The target is pyridoxamine 5'-phosphate oxidase from Actinomycetes; the sequence used may be only one domain of it.

Target sequence: MKLEILGAGECFRLLGTAELGRIAYTDEALPAVVPVNFVLHNRCIVFRTGEGGKLTAAVRNAVVAFEADDFDARARTGWSVTAVGYARVVRGSVERAELAGLGLRPWAPGKQGDFVVIVPEILQGRRIPDPGRPAVNGHSGNPLRQEQFGDRSPWRRGDG

Starting design, a 64-residue minibinder: MKKRLDVDIEVAGSRYRLLSIEPIPISVDPDRVAVKMTVLNSRGQVGPIQQSIPREEYEALMRR

Structure prediction before any mutation:
Amino acid sequence: MKLEILGAGECFRLLGTAELGRIAYTDEALPAVVPVNFVLHNRCIVFRTGEGGKLTAAVRNAVVAFEADDFDARARTGWSVTAVGYARVVRGSVERAELAGLGLRPWAPGKQGDFVVIVPEILQGRRIPDPGRPAVNGHSGNPLRQEQFGDRSPWRRGDG
Amino acid sequence: MKKRLDVDIEVAGSRYRLLSIEPIPISVDPDRVAVKMTVLNSRGQVGPIQQSIPREEYEALMRR
């Protein structure tokens, strides 16, 4: 098995192709992992939490890890991306309205919940290419729109 | 950079004994500092907590 180490631009591109990931965080000084539906928005990972606030409280102001992957078990190929960064809970009505337009489903029917934004600082990506199979990118429509990686300062909002 | 401590703190509504603190290279708001705290939880287990805390609180811990 030959691992390809991915650059940040490719990590962001691959994150944009996935809809399910995992957030790794600390609960009472112990590790915890939960799945989340997410979108990549402005080079940040955005997801919704459930009503009641336990996950929201645990990740508020926390440095967390996020992981997404896509593995084809038949071809034995795939990729994984891990991001480490600061998580913040979205409080402002303008930003909440913007994020509500991203198509993330509420965590439960009839429940609004919270939006959480993870700002990636460290990205690590790995790919297992199919041996003897060339990349065919560009021969089939690419369904993904890519966030341009660059020196764009996102918002300065943290919750405090 | 790592400062050894022996104080009680509260994080996310839970109480811990803070054993050490050090800054980590994660960008946060200017009024906060990203830190790794080594803590003892109520069950006697040692583990890390990585969070941003208010800069004033960080500075107070560093002055102890």

Every structure, contact and effect on binding described here was computed by a prediction model, and none was measured in a laboratory.

The first candidate carried S52->V, with the starting design as the reference. S52 sat in the binder's fourth strand, where its backbone paired with the backbone of the target's N61 while its side chain hydrogen-bonded to the target's Y86 and rested against it. Bearing the S52->V substitution, the binder was predicted to bind the target with about unchanged strength, so the reference stayed as it was. V52 kept the backbone pairing with N61 and the contact with Y86 but gave up the side-chain hydrogen bond. Valine's nonpolar surface against the tyrosine ring probably made up for the lost polar contact.

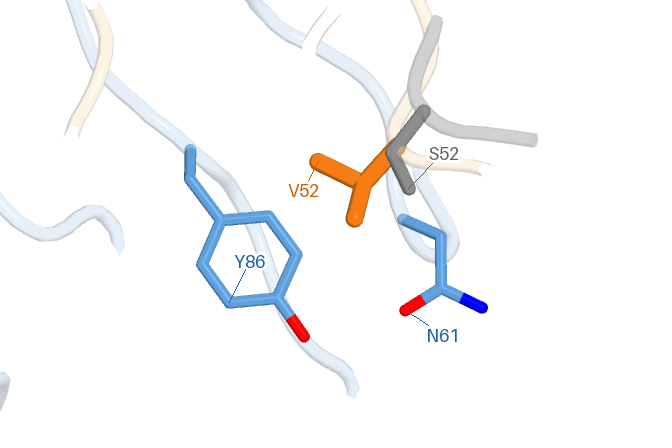
Close-up of S52->V beside the target's N61 and Y86, with the old side chain in gray, the new one in orange and the target's residues in blue. Here and below, any dashes link polar atoms that lie close in one sampled model; some don't hold up in repeat predictions, and the text doesn't count them.

The next candidate tested R32->I in the binder's third strand. R32 made only slight contact with the target's N61 and Y86. The interaction made by the R32->I variant was predicted to lose strength against the reference, which was kept. The model did not settle on a trustworthy placement for this variant, so its new contacts cannot be read. The substitution swapped a long, positively charged side chain for a shorter, nonpolar one, but the faint contacts of R32 do not explain the loss.

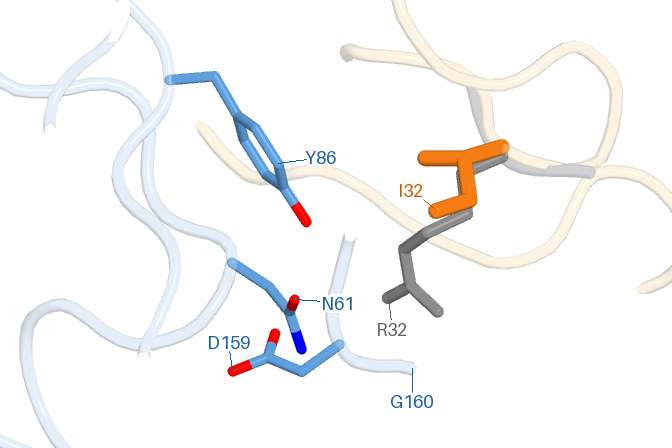
Close-up of R32->I, with the variant laid onto the earlier design's pose and the target's N61, Y86, D159 and G160 drawn.

Q45->W came next, in the fourth strand. Q45 lay against the target's L30, a nonpolar strand residue. Had the binder taken on Q45->W, the predicted result would have been essentially no change in binding, and the reference was retained. W45 rested on the same L30 and reached no other target residue. A large aromatic side chain suits a leucine in principle, but here its extra bulk apparently found no additional surface to cover.

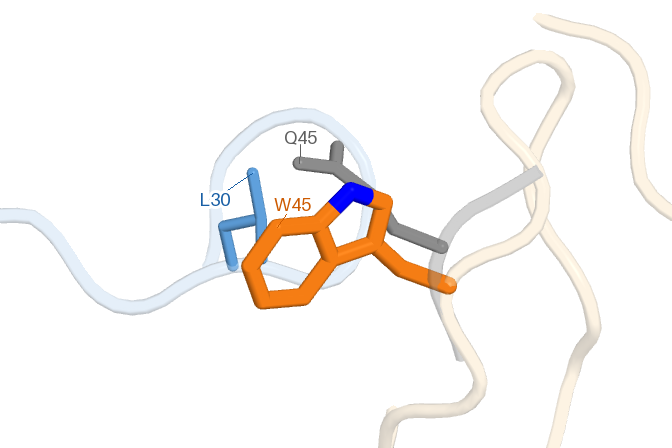
Close-up of Q45->W with the target's L30.

The following candidate carried D29->P, in a binder loop. D29 had no steady contact with the target, although its neighbor V28 lay against the target's Y86. Bearing the D29->P substitution, the binder was predicted to bind the target far more strongly, and this candidate became the new reference. P29 now rested against Y86 as well. The likely reason is that proline offers the tyrosine ring a compact nonpolar surface, where aspartate had offered a charge with no partner.

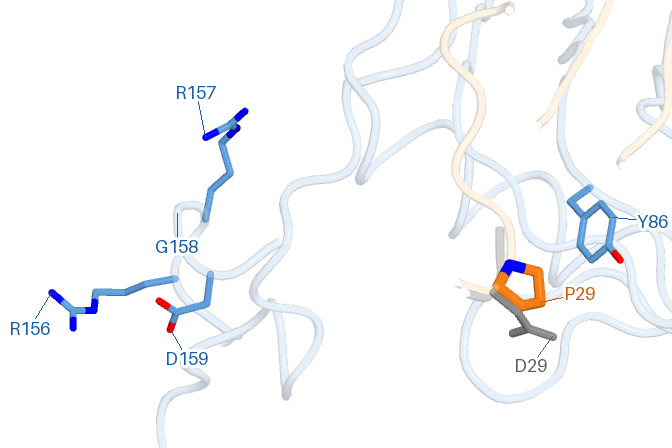
Close-up of D29->P with the target's Y86, R156, R157, G158 and D159.

P48->I was tried on the D29->P design. P48, in the fourth strand, only grazed the target's T26 and A29. The interaction made by the P48->I variant was predicted to keep about the strength of the reference, which did not change. The backbone of I48 formed a hydrogen bond with the backbone of A29, and the binder's Y16 and I49 also came to rest on A29. Meanwhile Q45 lost its contact with the target's L30, and Q51 lost a hydrogen bond to the backbone of the target's R60. These gains and losses may simply have offset one another.

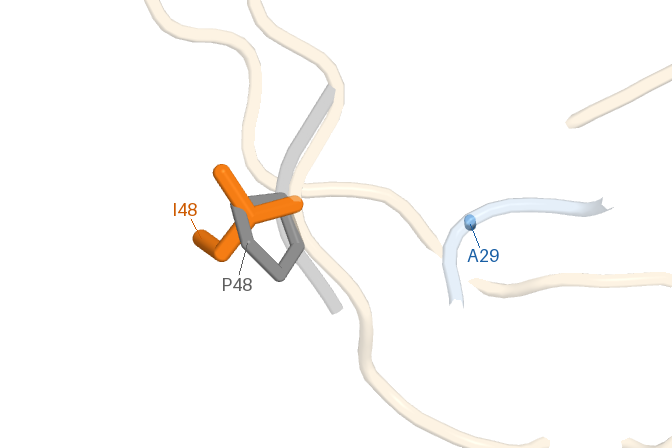
Close-up of P48->I with the target's A29, the old binder laid onto the new pose.

Y16->K moved the test to the second strand. Y16 lay against the target's E28, a negatively charged loop residue. Had the binder taken on Y16->K, the predicted result would have been a loss of binding, so the reference held. K16 stayed against E28 and formed a salt bridge with it; the binder's S14 also gained a hydrogen bond to E28, and Q50 gained contact with the target's V63. On paper this looks like a richer set of contacts. The tyrosine's broad aromatic surface may have been worth more than the new charge pair.

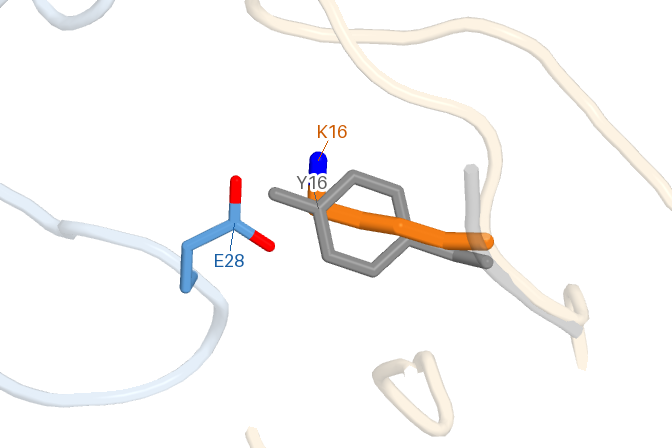
Close-up of Y16->K with the target's E28, the old binder laid onto the new pose.

Position 48 was then revisited with P48->A. The reference still had P48 there, brushing the target's T26 and A29. Bearing the P48->A substitution, the binder was predicted to bind the target with much the same strength, and the reference was left alone. A48 formed the same backbone hydrogen bond with A29 that I48 had. Y16 and I49 again settled on A29, and Q45 again lost L30. Since a small side chain and a bulky one behaved alike, side-chain size seems to matter little at this position.

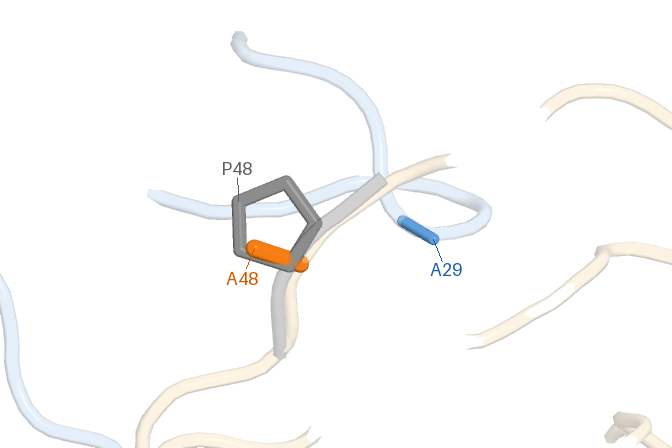
Close-up of P48->A with the target's A29, the old binder laid onto the new pose.

Y16->R put the other long, positively charged side chain at position 16, again replacing the tyrosine that lay on the target's E28. The interaction made by the Y16->R variant was predicted to lose strength against the reference, which stayed in place. R16 held its contact with E28 and added a salt bridge, while Q51 lost its hydrogen bond to the backbone of the target's R60. As with lysine, pairing charge with charge did not appear to compensate for the missing aromatic ring.

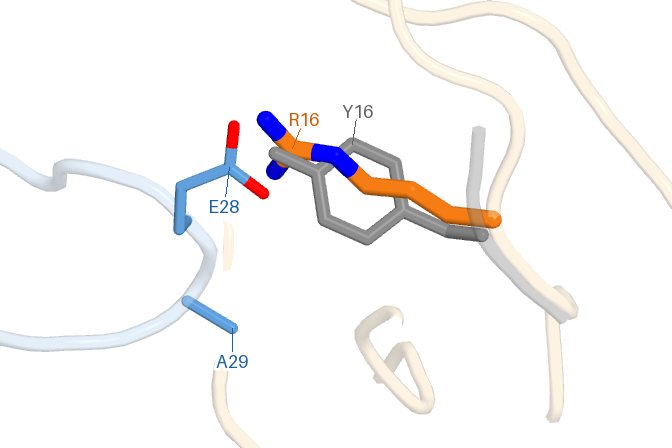
Close-up of Y16->R with the target's E28 and A29, the old binder laid onto the new pose.

S52->E returned to the fourth strand. In the reference, S52 paired through its backbone with the target's N61, and its side chain hydrogen-bonded to the target's Y86 and lay against it. Had the binder taken on S52->E, the predicted result would have been a large loss of binding, and the reference was kept. No reliable placement emerged, so there are no new contacts to compare. Glutamate is larger than serine and negatively charged, and that combination was probably hard to accommodate beside Y86, where uncharged valine had been tolerated.

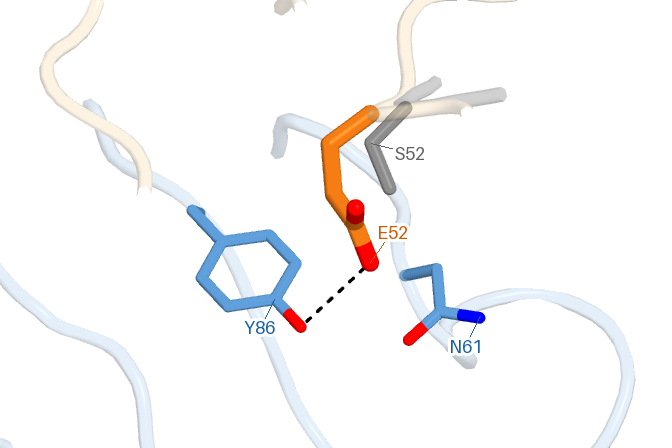
Close-up of S52->E with the target's N61 and Y86.

I26->V shortened a nonpolar side chain in a binder loop. I26 lay against the target's V63. Bearing the I26->V substitution, the binder was predicted to bind the target less strongly, and the reference did not change. V26 still touched V63, and the backbone of the neighboring S27 gained a hydrogen bond to the target's W155. Valine is one carbon smaller than isoleucine, so it may have covered V63 less completely.

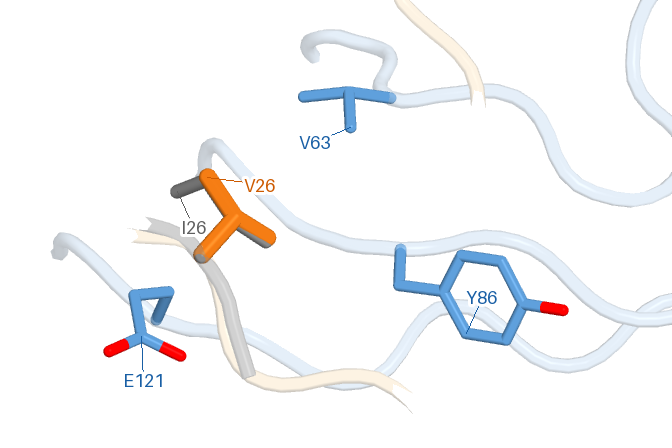
Close-up of I26->V with the target's V63, Y86 and E121, the old binder laid onto the new pose.

P29->K replaced the proline that the reference had carried since the D29->P candidate. P29 rested against the target's Y86. The interaction made by the P29->K variant was predicted to lose a great deal of strength against the reference, which was retained. K29 had no steady contact with the target. A flexible, positively charged side chain is a poor substitute for proline's compact nonpolar surface, which probably accounts for at least part of the drop.

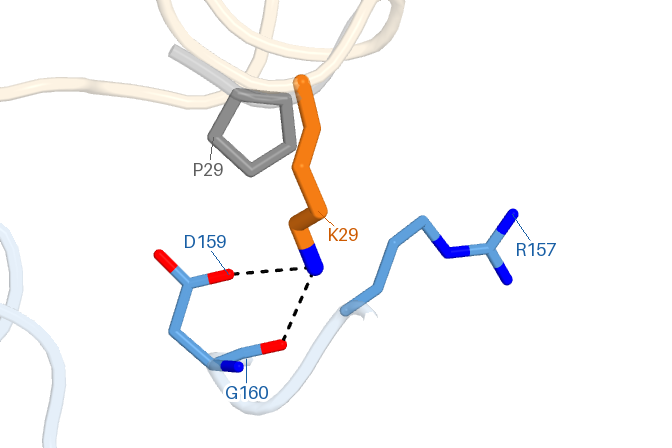
Close-up of P29->K with the target's R157, D159 and G160, the old binder laid onto the new pose.

I26->L exchanged the loop isoleucine for a side chain of the same size but different branching. The old residue again lay on the target's V63. Had the binder taken on I26->L, the predicted result would have been weaker binding, so the reference remained. L26 touched V63, G85 and E121 of the target, while I49 gained contact with A29 and Q50 with V63. The longer contact list does not explain the loss. Taken with the valine result, it may mean that isoleucine's particular shape suits this spot.

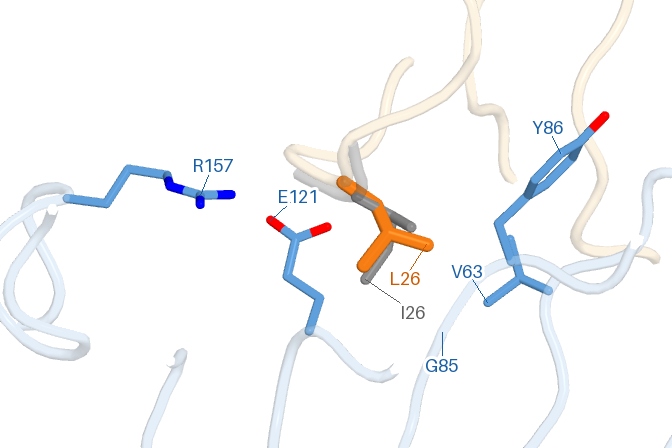
Close-up of I26->L with the target's V63, G85, Y86, E121 and R157, the old binder laid onto the new pose.

S27->H changed the next residue along the loop. S27 hydrogen-bonded to the target's E121 through both its backbone and its side chain. Bearing the S27->H substitution, the binder was predicted to bind the target about as strongly as before, and the reference stood. H27 kept both links to E121, added a backbone hydrogen bond to the target's W155, and reached G150 and S153, with a side-chain hydrogen bond to the backbone of G150. Q50 also gained contact with V63. Why so many added contacts brought no predicted gain is not clear from the structure.

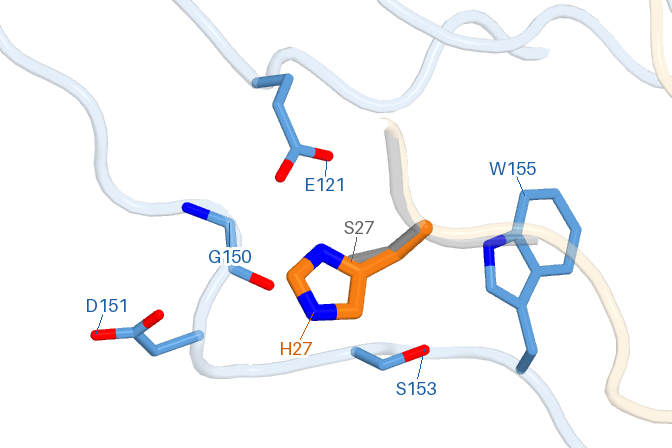
Close-up of S27->H with the target's E121, G150, D151, S153 and W155, the old binder laid onto the new pose.

Q50->F was tested in the fourth strand. In the reference, Q50 paired backbone to backbone with the target's V63, and its side chain added no steady contact. The interaction made by the Q50->F variant was predicted to gain strength over the reference, and the candidate became the new reference. F50 kept the backbone pairing and also laid its side chain on V63. Nearby, I26 gained contact with G85, R32 with N61 and I49 with A29, while S52 lost its contacts with Y86 and Q51 its hydrogen bond to the backbone of R60. The likely benefit is an aromatic, nonpolar side chain covering a nonpolar valine.

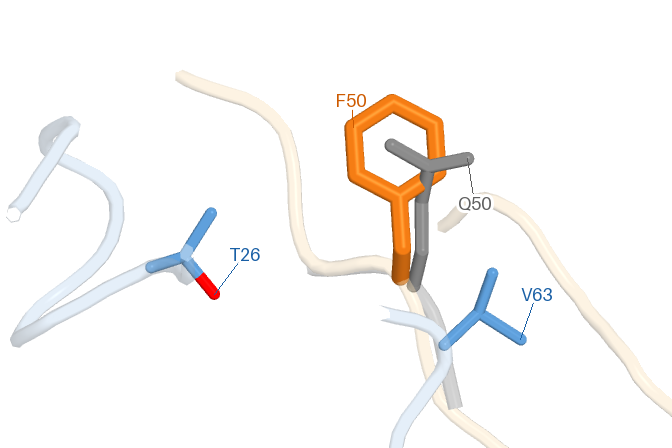
Close-up of Q50->F with the target's T26 and V63.

S27->R was built on the design now carrying both D29->P and Q50->F. S27 still held the target's E121 through backbone and side-chain hydrogen bonds. Had the binder taken on S27->R, the predicted result would have been little or no change in binding, and the reference was kept. R27 retained the backbone hydrogen bond, formed a salt bridge with E121 and lay against both E121 and W155. The new charge pair may merely have replaced what serine's side-chain hydrogen bond already supplied.

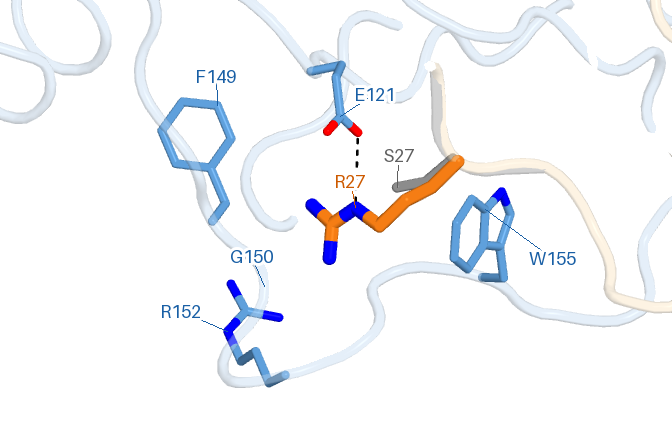
Close-up of S27->R with the target's E121, F149, G150, R152 and W155, the old binder laid onto the new pose.

S14->R addressed the edge of the interface in the second strand, where S14 scarcely met the target's E28. Bearing the S14->R substitution, the binder was predicted to bind the target with nearly the same strength, leaving the reference in place. R14 lay against E28 and formed a salt bridge with it, but it also sat close to the target's K54, which carries the same positive charge. Q45 lost its contact with L30. Repulsion from K54 may have canceled the attraction to E28.

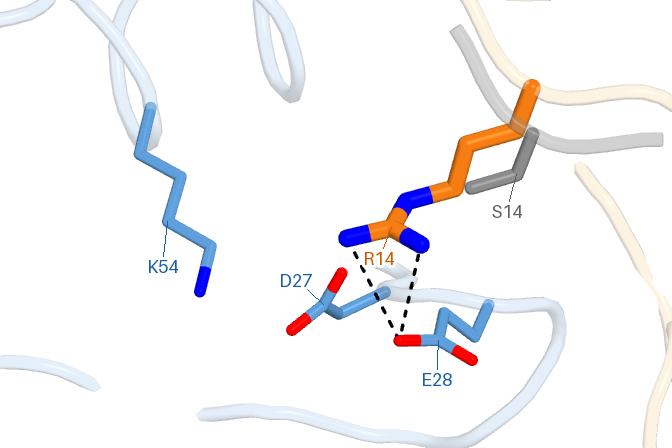
Close-up of S14->R with the target's D27, E28 and K54.

P29->A made a further test of the loop proline, which rested on the target's Y86. The interaction made by the P29->A variant was predicted to be far weaker than that of the reference, which was retained. A29 had no steady contact with the target. S52 regained its hydrogen bond to Y86 and its contact there, but it lost a side-chain hydrogen bond to the backbone of N61; R32 lost contact with N61, and Q51 its hydrogen bond to the backbone of A62. Alanine is nonpolar but probably too small to replace proline's contact with Y86.

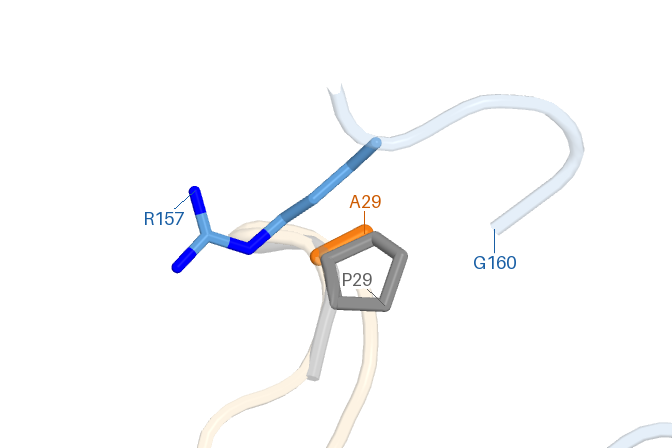
Close-up of P29->A with the target's R157 and G160, the old binder laid onto the new pose.

Q51->A trimmed a polar side chain in the fourth strand. Q51 hydrogen-bonded through its side chain to the backbone of the target's A62 and lay against that residue. Had the binder taken on Q51->A, the predicted result would have been a loss of binding, so the reference stayed. A51 only skimmed N61, A62 and V63. S52 gained contact with Y86 but lost its side-chain hydrogen bond to the backbone of N61, and I49 lost contact with A29. Alanine cannot form the side-chain hydrogen bond that glutamine made, which is the simplest explanation.

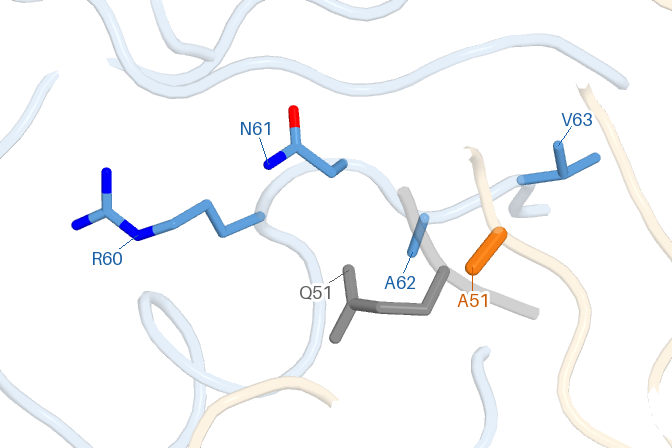
Close-up of Q51->A with the target's R60, N61, A62 and V63.

The best design overall was therefore the starting sequence with D29->P and Q50->F, predicted to bind far more strongly than the start.

Final design: MKKRLDVDIEVAGSRYRLLSIEPIPISVPPDRVAVKMTVLNSRGQVGPIFQSIPREEYEALMRR

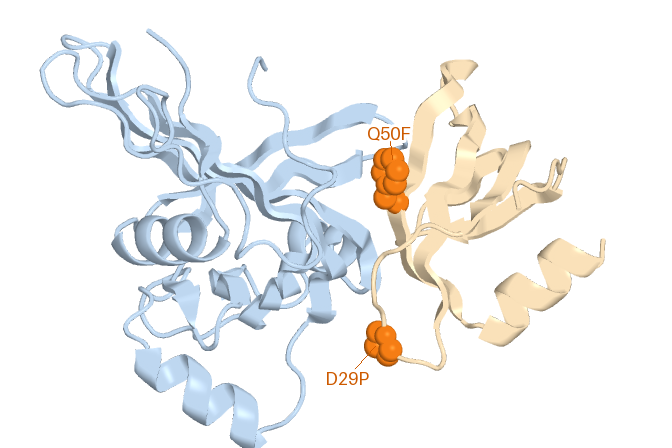
The whole final complex, with the target in pale blue, the binder in pale orange and the side chains that differ from the start shown as orange spheres.

For this target, the predictions favor a binder that lays nonpolar side chains on Y86 and V63 while its fourth strand pairs with the target's backbone. Position 29 was the most sensitive: proline touched Y86, while aspartate, lysine and alanine found no steady contact and were all predicted to be far weaker. Position 50 favored phenylalanine over glutamine, and position 26 favored isoleucine over both valine and leucine. At position 16, an aromatic tyrosine beside E28 was preferred to lysine or arginine, even though both formed salt bridges.

Along the fourth strand, glutamine at 51 seems worth keeping for its hydrogen bond to the target's backbone. Position 52 needs a small, uncharged side chain; serine and valine were about equal, while glutamate was predicted to be very costly. R32 is also best kept, though the reason remains unclear. Positions 14, 27, 45 and 48 tolerated the changes tried, which makes them candidates for adjusting other properties. V28 against Y86 and N41, hydrogen-bonded to the backbone of E28, were never varied, so their importance is untested.

The main things to avoid are a negative charge at position 52, loss of the proline at 29, and the assumption that more contacts mean tighter binding. Added salt bridges to E28 or E121 never brought a predicted gain here, whereas well-placed nonpolar contact with Y86 or V63 accompanied both improvements.